# Editing a minibinder against a spirochaete pyrophosphatase

A phenylalanine sits on a strand of our target, with leucine and isoleucine nearby and loops bearing proline and tyrosine around them. The protein is inorganic pyrophosphatase Ppa from Spirochaetota, or possibly one domain of it, and its partner is a 93-residue helical minibinder. Every structure here, like every gain, loss or tie in binding, is a computational estimate rather than a measurement.

Target: MSIRKYLSTAPLFDITRYESEEDFTQDCIAFEGAPKKHPYDPDKLLLIIKPFSSNTTFYEFRVKDIRHAENMPSIVTDSGSNLFMARLWIRRGSMGVKYEPFEVGDTIKYYHDSELLHQVLTDRE

Starting binder: SEERIRRIKEIIKGLLGRLFRIVVDADDESISEEEREELQQEAKKALKILRALFRKGFMDPEEIRSLKLAYGLLAQSFGDQELADEAEEIANQ

This is the structural model for those sequences.
């Protein structure tokens, strides 16, 4: 697997590839979030749930399980942040992966508050 | 000691959470080029620490999976060849 083939600063999601003419609502579940290209696998996609929440969740779906995709209004926060949002209709019974990273408010503390970290980083293997 | 291990786990979780926040913030169309570069440098510092902890065996499989994803997303978001090379190395371990 080589990540170099996927480096891009352009928008990574093409919603027009997921337009369906059939009624999909009976067999699908909707998820809303900011879509993002998977860095390793072109047959997968990530969806960032509640991207402005401190407890952001990333869902990983197989592209083949997306029956329909549609635009959502962009979200602009009080701070002026702006993200592209989409609604993805995922086939019921599909399998996906969920990542729930936990954000701690002061990352600099972890760099500077650590005789322990210094010891770990300088210890021989 | 249990206290030492607990503190290391807190550092790992905190840095991973910060990296995924940076992934989100880097996609923000409103940030300046300077702000974006600051995020990139912060991500590189956190990744350096996590890479060392990974190689010394402090990370469990879930944390490793999260690190691999964060590495790839950050390389992609910043178009950073150095990060891409490092992400490939980590992904192959």
């Amino acid at each position: 697997m080589s990540i170099r083939k996927y480096l891009s600063t352009a928008p990574l999601f093409d919603i027009t590839r997921y337009e369906s003419e059939e009624d999909f609502t009976q067999d699908c579940i909707a998820f809303e979030g900011a879509p993002k290209k998977h860095p390793y696998d072109p047959d997968k996609l990530l969806l960032i749930i509640k991207p402005f929440s401190s407890n952001t969740t990333f869902y990983e779906f197989r592209v083949k399980d997306i029956r329909h995709a549609e635009n959502m209004p962009s979200i602009v926060t009080d701070s002026g942040s702006n993200l592209f949002m989409a609604r993805l209709w995922i086939r019921r019974g599909s399998m996906g992966v969920k990542y729930e990273p936990f954000e701690v408010g002061d990352t600099i503390k972890y760099y500077h508050d650590s005789e322990l970290l210094h010891q770990v980083l300088t210890d021989r293997e | 000691s249990e206290e030492r291990i607990r503190r290391i786990k807190e550092i790992i979780k905190g840095l991973l959470g910060r990296l995924f926040r940076i992934v989100v913030d880097a996609d923000d169309e409103s940030i300046s080029e300077e702000e974006r570069e600051e995020l990139q440098q912060e991500a590189k510092k956190a990744l350096k620490i996590l890479r060392a902890l990974f190689r010394k065996g402090f990370m469990d499989p879930e944390e490793i999976r999260s690190l691999k994803l964060a590495y790839g997303l950050l390389a992609q978001s910043f178009g950073d060849q150095e990060l891409a090379d490092e992400a490939e190395e980590i992904a192959n371990q």

A script chooses the edits. Each candidate is built on and compared with the template, the best design so far, and its edits carry forward only if it becomes the new template. Residues belong to the binder unless marked as the target's.

## p.Asp27Glu, p.Glu29Asp

Problem: What happens when two acids at the end of helix 1 trade lengths?

Solution: Predicted binding is about the same. Glu27 keeps the salt bridge to target Lys36, so either acid can reach it. Asp29 loses a backbone hydrogen bond to target Asn82 at little apparent cost.

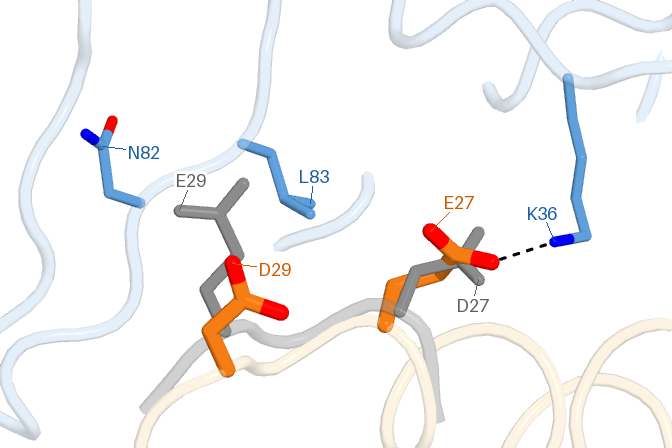
Edits p.Asp27Glu and p.Glu29Asp near target Lys36 and Asn82, with old side chains gray, new ones orange and target residues blue. Throughout, dashed lines are the polar contacts of just the one model drawn; only those that persist from model to model count as bonds in the text.

## p.Gly72Gln, p.Leu73Ile, p.Gln76Lys, p.Ala84Gly

Problem: How does the binder respond to reshaping helix 3, with a glycine added in helix 4?

Solution: Predicted binding is much weaker, and the candidate cannot be placed reliably. In the template, Gly72's backbone hydrogen-bonds to target Tyr40, while Leu73 nestles among target Lys36, Pro39, Leu46 and Phe58. Added bulk or altered branching may spoil this close fit.

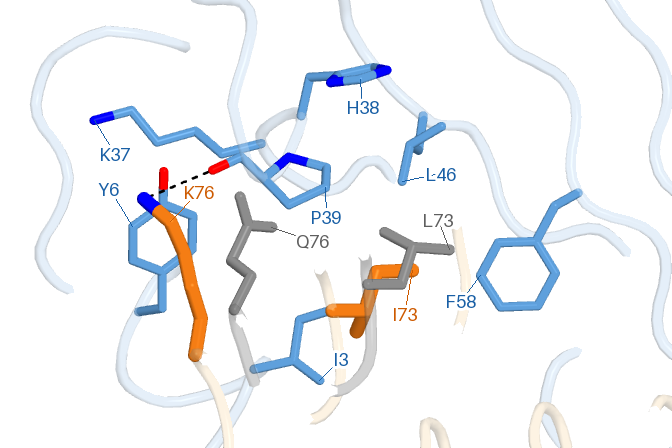
Edits p.Leu73Ile and p.Gln76Lys near target Lys37, Pro39, Leu46 and Phe58.

## p.Ser66His, p.Ala91His

Problem: What do histidines in helices 3 and 4 do?

Solution: The pair is predicted to strengthen binding, giving a new template. Ser66 and Ala91 only grazed the target. His66 now lies against target Tyr99 and hydrogen-bonds to the target's Glu100 backbone, while His91 meets target Tyr40. Both rings plausibly fill space beside the tyrosines.

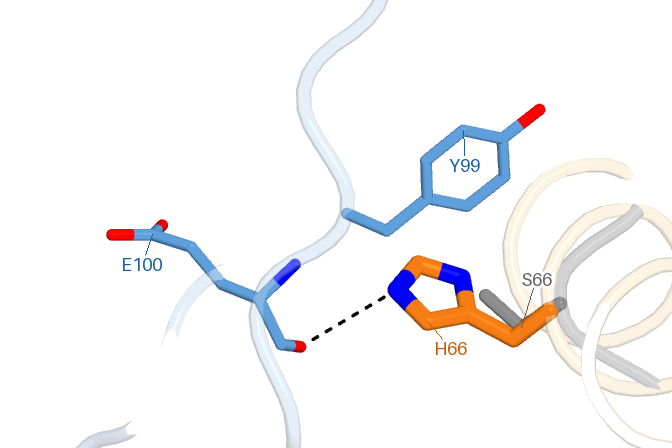
Edit p.Ser66His beside target Tyr99 and Glu100.

## p.Arg4Gln, p.Ser30Thr, p.Lys68Ile, p.Tyr71Leu

Problem: What follows from editing helix 1, the next loop and helix 3 together?

Solution: Predicted binding is far weaker. Gln4 gives up arginine's contact with target Leu116, Thr30 loses a hydrogen bond to the target's Gly80 backbone, and Ile68 loses its backbone bond to target Tyr40. Leu71 drifts out of contact. These scattered losses may add up.

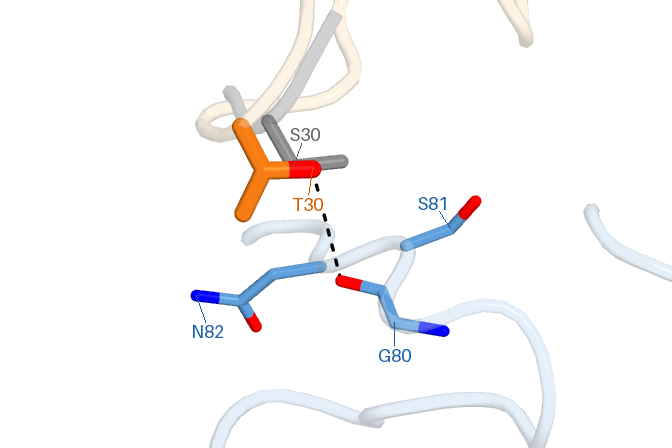
Edit p.Ser30Thr near target Gly80, Ser81 and Asn82.

## p.Ile11Asp, p.Phe20Leu, p.Val24Ile, p.Asp28Thr

Problem: How do new shapes and a relocated charge play out along helix 1 and its loop?

Solution: They are predicted to weaken binding. Leu20 and Ile24 keep their predecessors' partners, but Asp11 leaves target Leu116 and Leu117, unlikely company for a charge. Thr28 also drops hydrogen bonds to target Ser81 and Asn82.

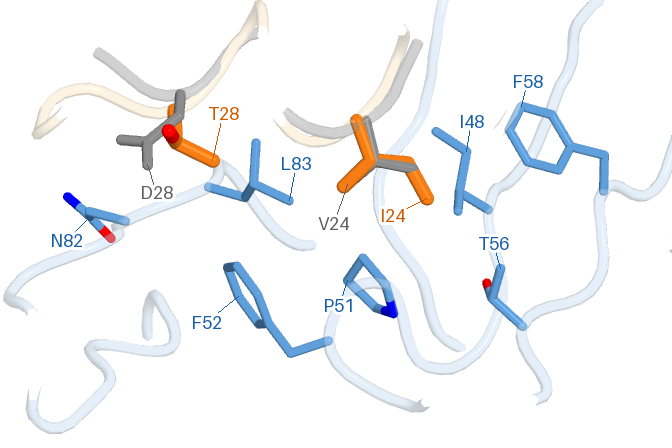
Edits p.Val24Ile and p.Asp28Thr near target Ile48, Pro51, Phe58 and Asn82.

## p.Arg7Lys, p.Ile11Glu, p.Glu62Ser, p.Leu69Lys

Problem: What if charges are redistributed across helices 1 and 3?

Solution: Predicted binding is much weaker, with no dependable model of the complex. Ile11 had rested against target Tyr110, Leu116 and Leu117, and Leu69 against target Pro39, Leu46 and Tyr99. Pushing charges into these greasy patches is probably costly.

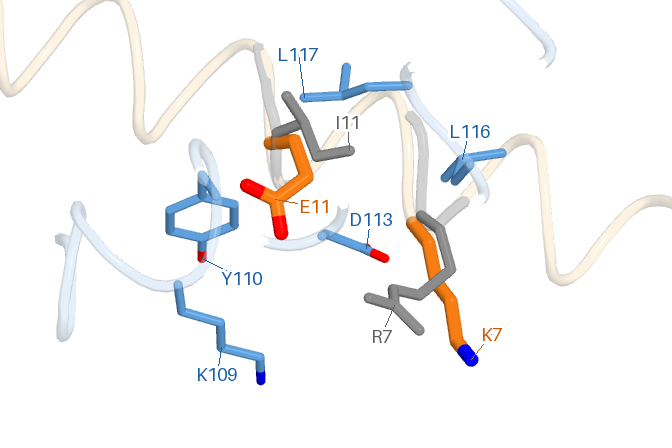
Edits p.Ile11Glu and p.Arg7Lys, overlaid on the template's pose, near target Tyr110, Asp113, Leu116 and Leu117.

## p.Arg18Ser, p.Phe20Asp

Problem: How do smaller polar residues fare midway along helix 1?

Solution: Predicted binding is weaker. Ser18 only brushes target Thr107, which arginine leaned on. Asp20 still meets target Phe58 but loses target Pro101, and a carboxylate is probably a poor substitute for a ring there.

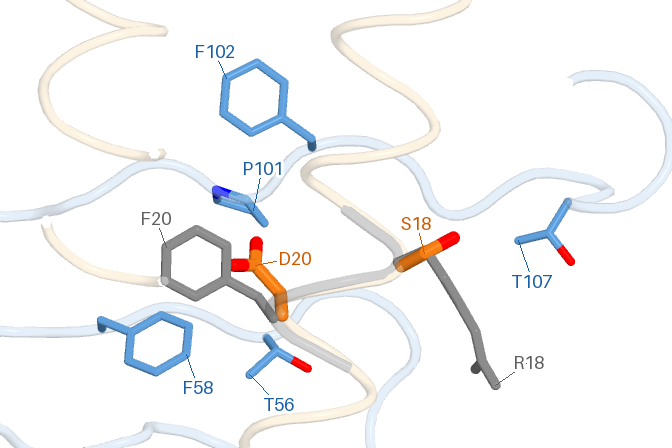
Edits p.Arg18Ser and p.Phe20Asp near target Phe58, Pro101 and Thr107.

## p.Arg7Glu, p.Gly14Ala

Problem: What comes of a charge reversal and an extra methyl in helix 1?

Solution: Predicted binding holds steady. Glu7 exchanges the salt bridge to target Asp113 for contact with target Leu116, suggesting that the bridge is dispensable. Ala14, like glycine, only skims target Thr107 and Tyr110.

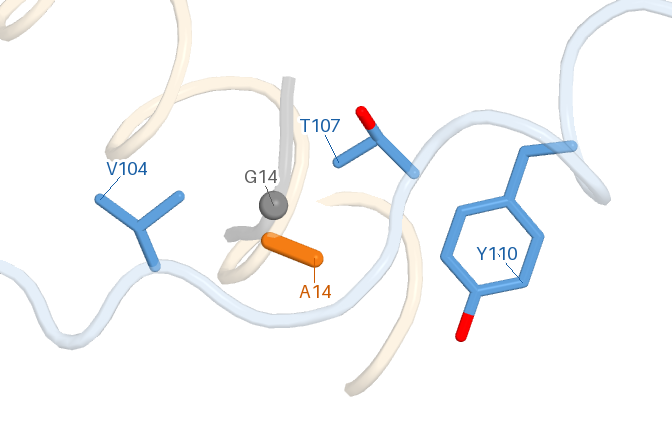
Edit p.Gly14Ala near target Val104, Thr107 and Tyr110.

## p.Leu16Val, p.Arg18Leu, p.Val24Ala, p.Glu29Phe

Problem: What happens when helix 1 is trimmed and its loop gains a ring?

Solution: The set is predicted to weaken binding. Val16 loses target Phe102, and Ala24 retreats from target Ile48, Pro51 and Phe58, probably leaving a gap. Phe29's new contact with target Leu83 apparently cannot compensate.

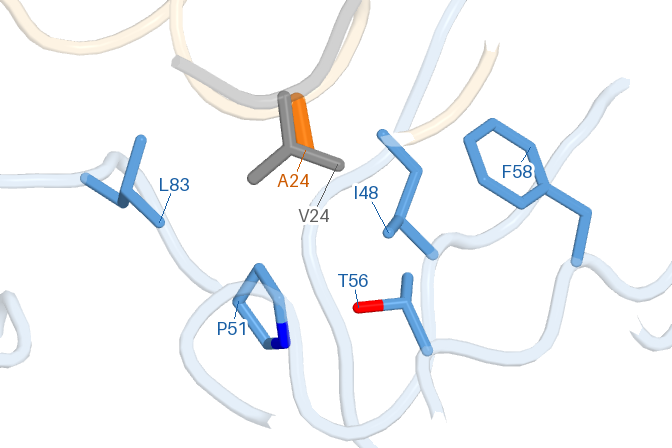
Edit p.Val24Ala facing target Ile48, Pro51 and Phe58.

## p.Arg21Leu, p.Ala52Gln, p.His66Gln, p.Leu73Glu

Problem: What is the effect of shuffling polarity across three helices?

Solution: Predicted binding is far weaker, and the binder's placement is uncertain. Leucine cannot reproduce Arg21's hydrogen bonds to target Thr56 and the target backbone at Pro51 and Ser53. Glu73 brings charge to a largely nonpolar hollow, and Gln66 removes the ring beside target Tyr99. Any could contribute.

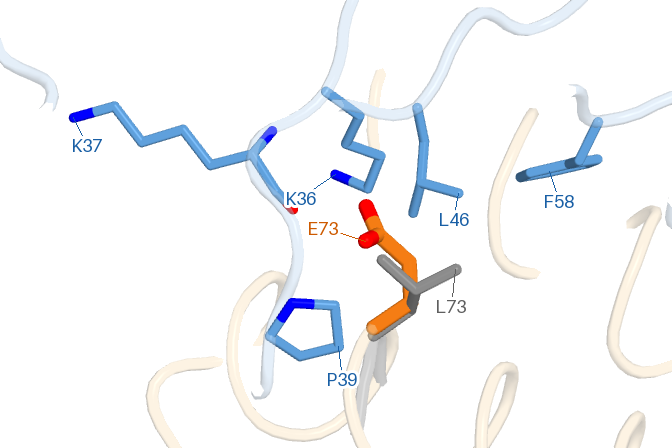
Edit p.Leu73Glu, overlaid on the template's pose, near target Lys36, Pro39, Leu46 and Phe58.

## p.Leu15Ala, p.Arg18Tyr, p.Glu42Gln, p.Lys68Leu

Problem: What if three charged residues become neutral and a leucine shrinks?

Solution: Predicted binding is weaker, for reasons the contacts leave unclear. Tyr18 keeps target Thr107, Leu68 keeps the backbone bond to target Tyr40, and Ala15 reaches target Tyr110. Elsewhere, Val24 slips off target Phe58.

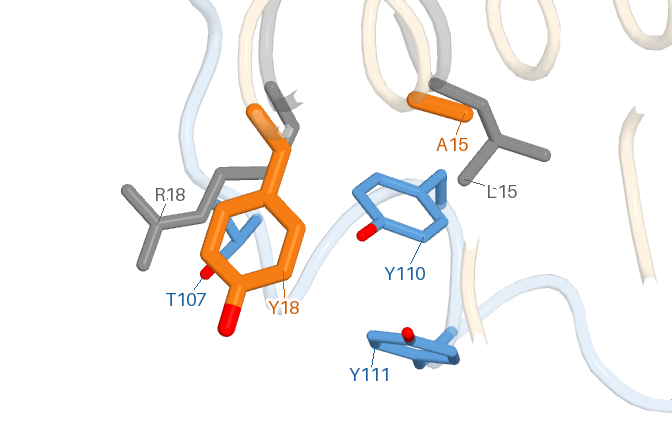
Edits p.Arg18Tyr and p.Leu15Ala near target Thr107, Tyr110 and Tyr111.

## p.Arg4Glu, p.Glu10His, p.Phe20Tyr, p.Ala46Gly

Problem: How does an added ring hydroxyl fare alongside charge changes and a helix 2 glycine?

Solution: This combination is predicted to weaken binding. Tyr20 retains target Phe58 but trades target Pro101 for Phe102, while Val24 loses target Phe58 and His66 loses its hydrogen bond. The hydroxyl may disturb the fit, though Gly46 could also loosen its helix.

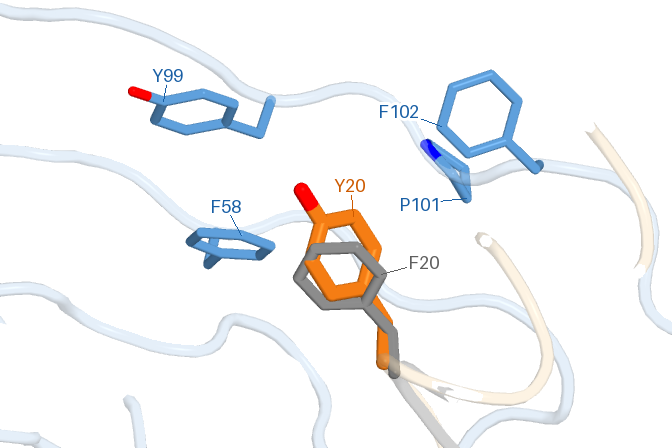
Edit p.Phe20Tyr among target Phe58, Tyr99, Pro101 and Phe102.

## p.Leu16Met, p.Val23Ile

Problem: What do two conservative swaps in helix 1 do?

Solution: Predicted binding is essentially unchanged. Ile23 touches target Lys36 and Phe58 as valine did, so there seems to be room for another carbon. Met16 lets go of target Phe102 without an evident penalty.

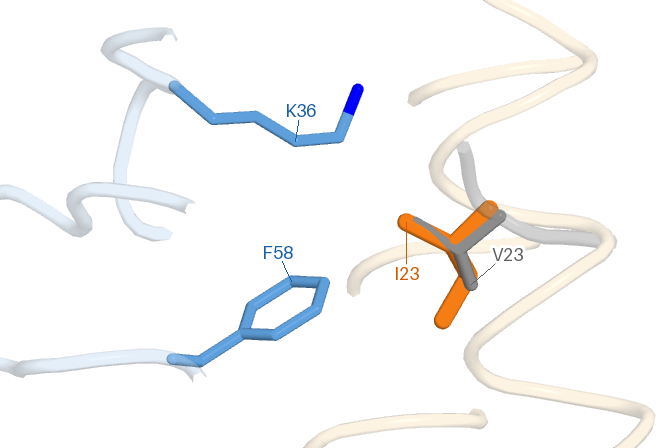
Edit p.Val23Ile beside target Lys36 and Phe58.

## p.His66Phe, p.Leu69Tyr, p.Leu73Glu, p.Glu88Gln

Problem: What happens when helix 3 takes aromatics and an acid, and helix 4 an amide?

Solution: Predicted binding is much weaker, and no trustworthy arrangement emerges. Phe66 cannot make histidine's side-chain hydrogen bond, Tyr69 may crowd target Pro39 and Leu46, and Glu73 again places charge by target Phe58.

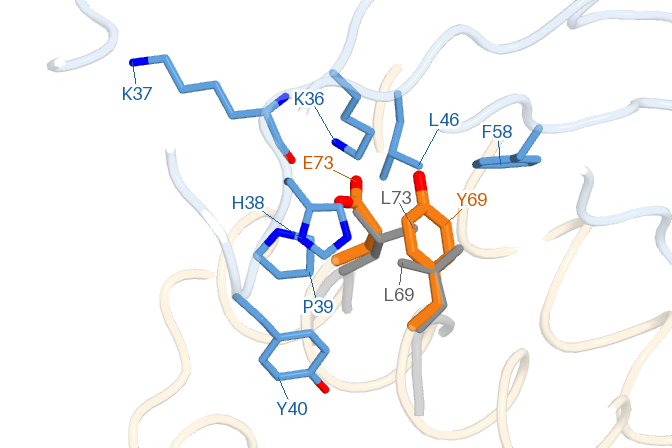
Edits p.Leu69Tyr and p.Leu73Glu, overlaid on the template's pose, near target Pro39, Tyr40, Leu46 and Phe58.

## p.Lys13Arg, p.Gly17Asn, p.Asp27Met, p.Gln76Tyr

Problem: How do larger side chains fare in helices 1 and 3?

Solution: Predicted binding is stronger, and this candidate becomes the template. Arg13 stays on target Phe102, while Asn17 settles against target Pro101 and Phe102, hydrogen-bonding to the latter's backbone. Met27 swaps the salt bridge for target Ile48 and Leu83. Tyr76 gives up a hydrogen bond to lie against target Leu7 and Lys37. Broader nonpolar contact may explain the shared gain.

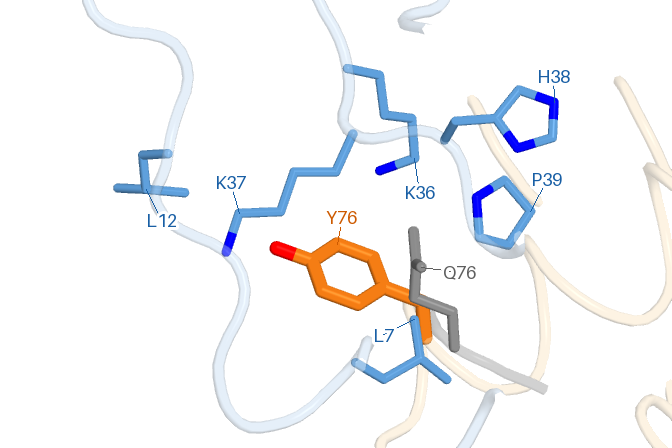
Edit p.Gln76Tyr near target Leu7, Lys37 and Pro39.

## p.Arg7Lys, p.Val23Ile, p.Glu42Val, p.Tyr76Met

Problem: What if the new tyrosine becomes methionine, with further edits in helices 1 and 2?

Solution: Predicted binding stays level. Met76 covers target Leu7 and Lys37 and adds Lys36, so a ring seems optional. Lys7 loses the bridge to target Asp113, Ile23 keeps target Phe58, and position 42 remains out of contact.

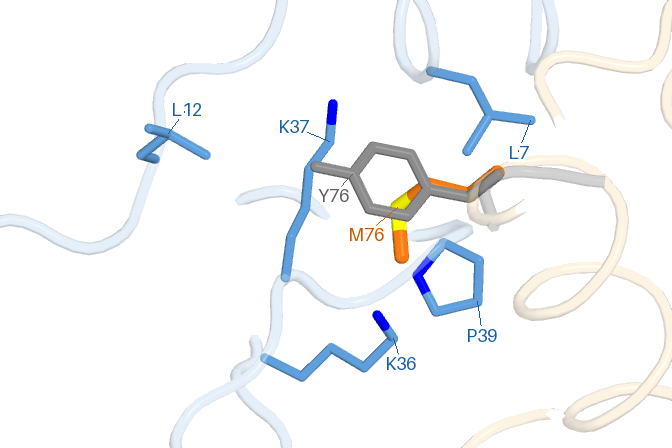
Edit p.Tyr76Met near target Leu7, Lys36 and Lys37.

## p.Ile8Val, p.Arg18Lys, p.Lys68Pro, p.Ala75Met

Problem: What follows when helix 3 takes proline and methionine while two helix 1 residues shorten?

Solution: These edits are predicted to weaken binding. Val8 no longer reaches target Val120, and the backbone bonds from positions 68 and 72 to target Tyr40 vanish. Proline, which lacks an amide hydrogen, may distort the helix.

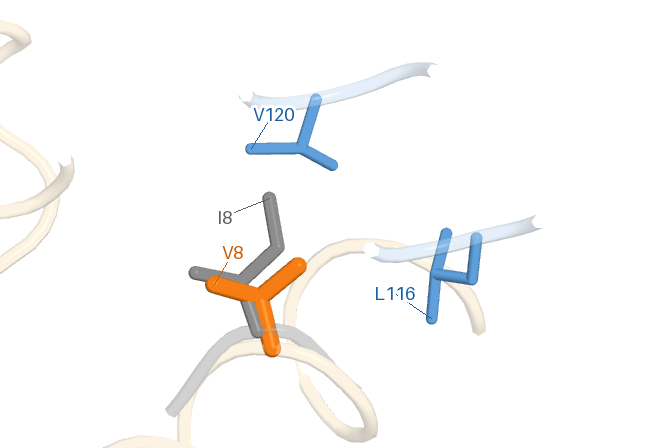
Edit p.Ile8Val beside target Leu116 and Val120.

## p.Ile8Leu, p.Gly14Ala, p.Ser30Gly, p.Lys45Arg

Problem: How do modest swaps across the first two helices and their connecting loop turn out?

Solution: Predicted binding is stronger, making this the template. Leu8 keeps target Val120 but releases Leu116, and Ala14 now rests on target Tyr111. Gly30 replaces a hydrogen bond to target Ser79 with a backbone bond to target Ser81, while Arg45 makes no lasting contact. Ala14 appeared earlier in a neutral pair, so the credit is uncertain.

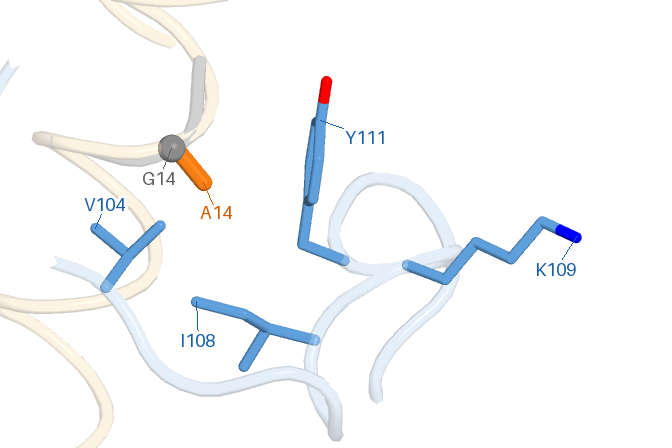
Edit p.Gly14Ala near target Val104, Ile108 and Tyr111.

## p.Glu10His, p.Arg13Asn, p.Ala14Leu, p.Glu63Gln

Problem: What if position 14 grows while three charges are removed from helices 1 and 3?

Solution: Predicted binding is weaker. Leu14 shifts from target Tyr111 to Tyr110. Asn13 and Gln63 lose target Phe102, as do the unedited Leu16 and Glu62, and uncovering that ring is a plausible cause.

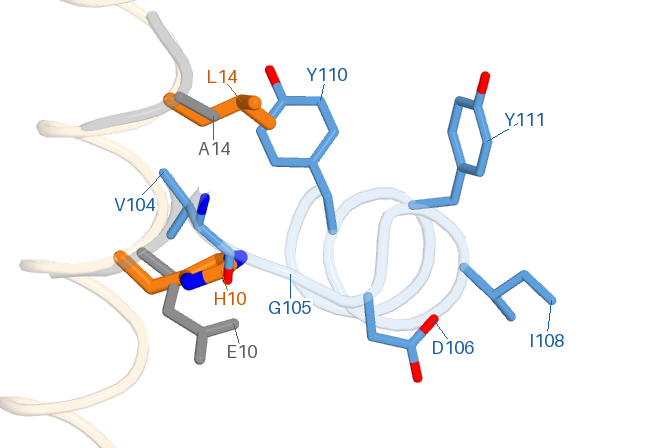
Edits p.Ala14Leu and p.Glu10His near target Asp106, Tyr110 and Tyr111.

## What this target wants

The best design carries p.Ile8Leu, p.Lys13Arg, p.Gly14Ala, p.Gly17Asn, p.Asp27Met, p.Ser30Gly, p.Lys45Arg, p.Ser66His, p.Gln76Tyr and p.Ala91His. Its predicted binding is much stronger than the starting binder's, and its interface is modelled with confidence.

Final binder: SEERIRRLKEIIRALLNRLFRIVVDAMDEGISEEEREELQQEAKRALKILRALFRKGFMDPEEIRHLKLAYGLLAYSFGDQELADEAEEIHNQ

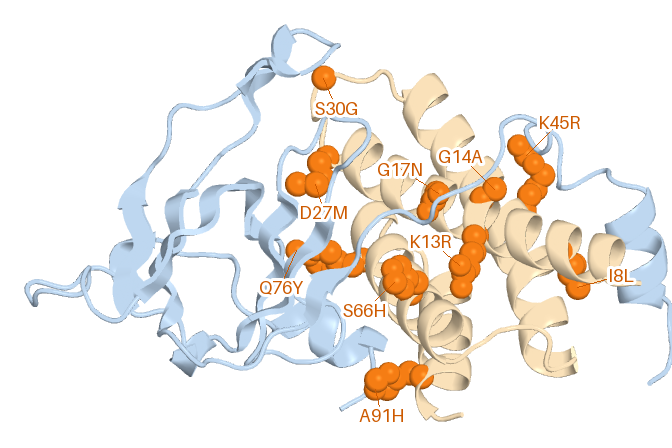
The final complex, target pale blue and binder pale orange, with side chains that differ from the start as orange spheres.

Because edits always arrive in groups, preferences at single positions are inferences. The predictions favor a nonpolar core: Phe20, Val24 and Leu73 around target Phe58, valine or isoleucine at 23, and Leu69 against target Pro39, Leu46 and Tyr99. Hydrophobic residues at 8 and 11 suit the target helix bearing Leu117 and Val120. Hydrogen bonds from Arg21, Asp28 and the backbone at 68 and 72 border this core.

At the rim, the predictions favor histidines at 66 and 91 against target tyrosines, Arg13 and Asn17 on target Phe102, alanine at 14, methionine at 27, and tyrosine or methionine at 76. The salt bridges from positions 7 and 27 appear expendable. The changes to avoid, judging by predicted binding, are charges at 11, 20, 69 or 73, a smaller residue at 24, bulk at 72, proline at 68, and loss of Arg21's hydrogen bonds.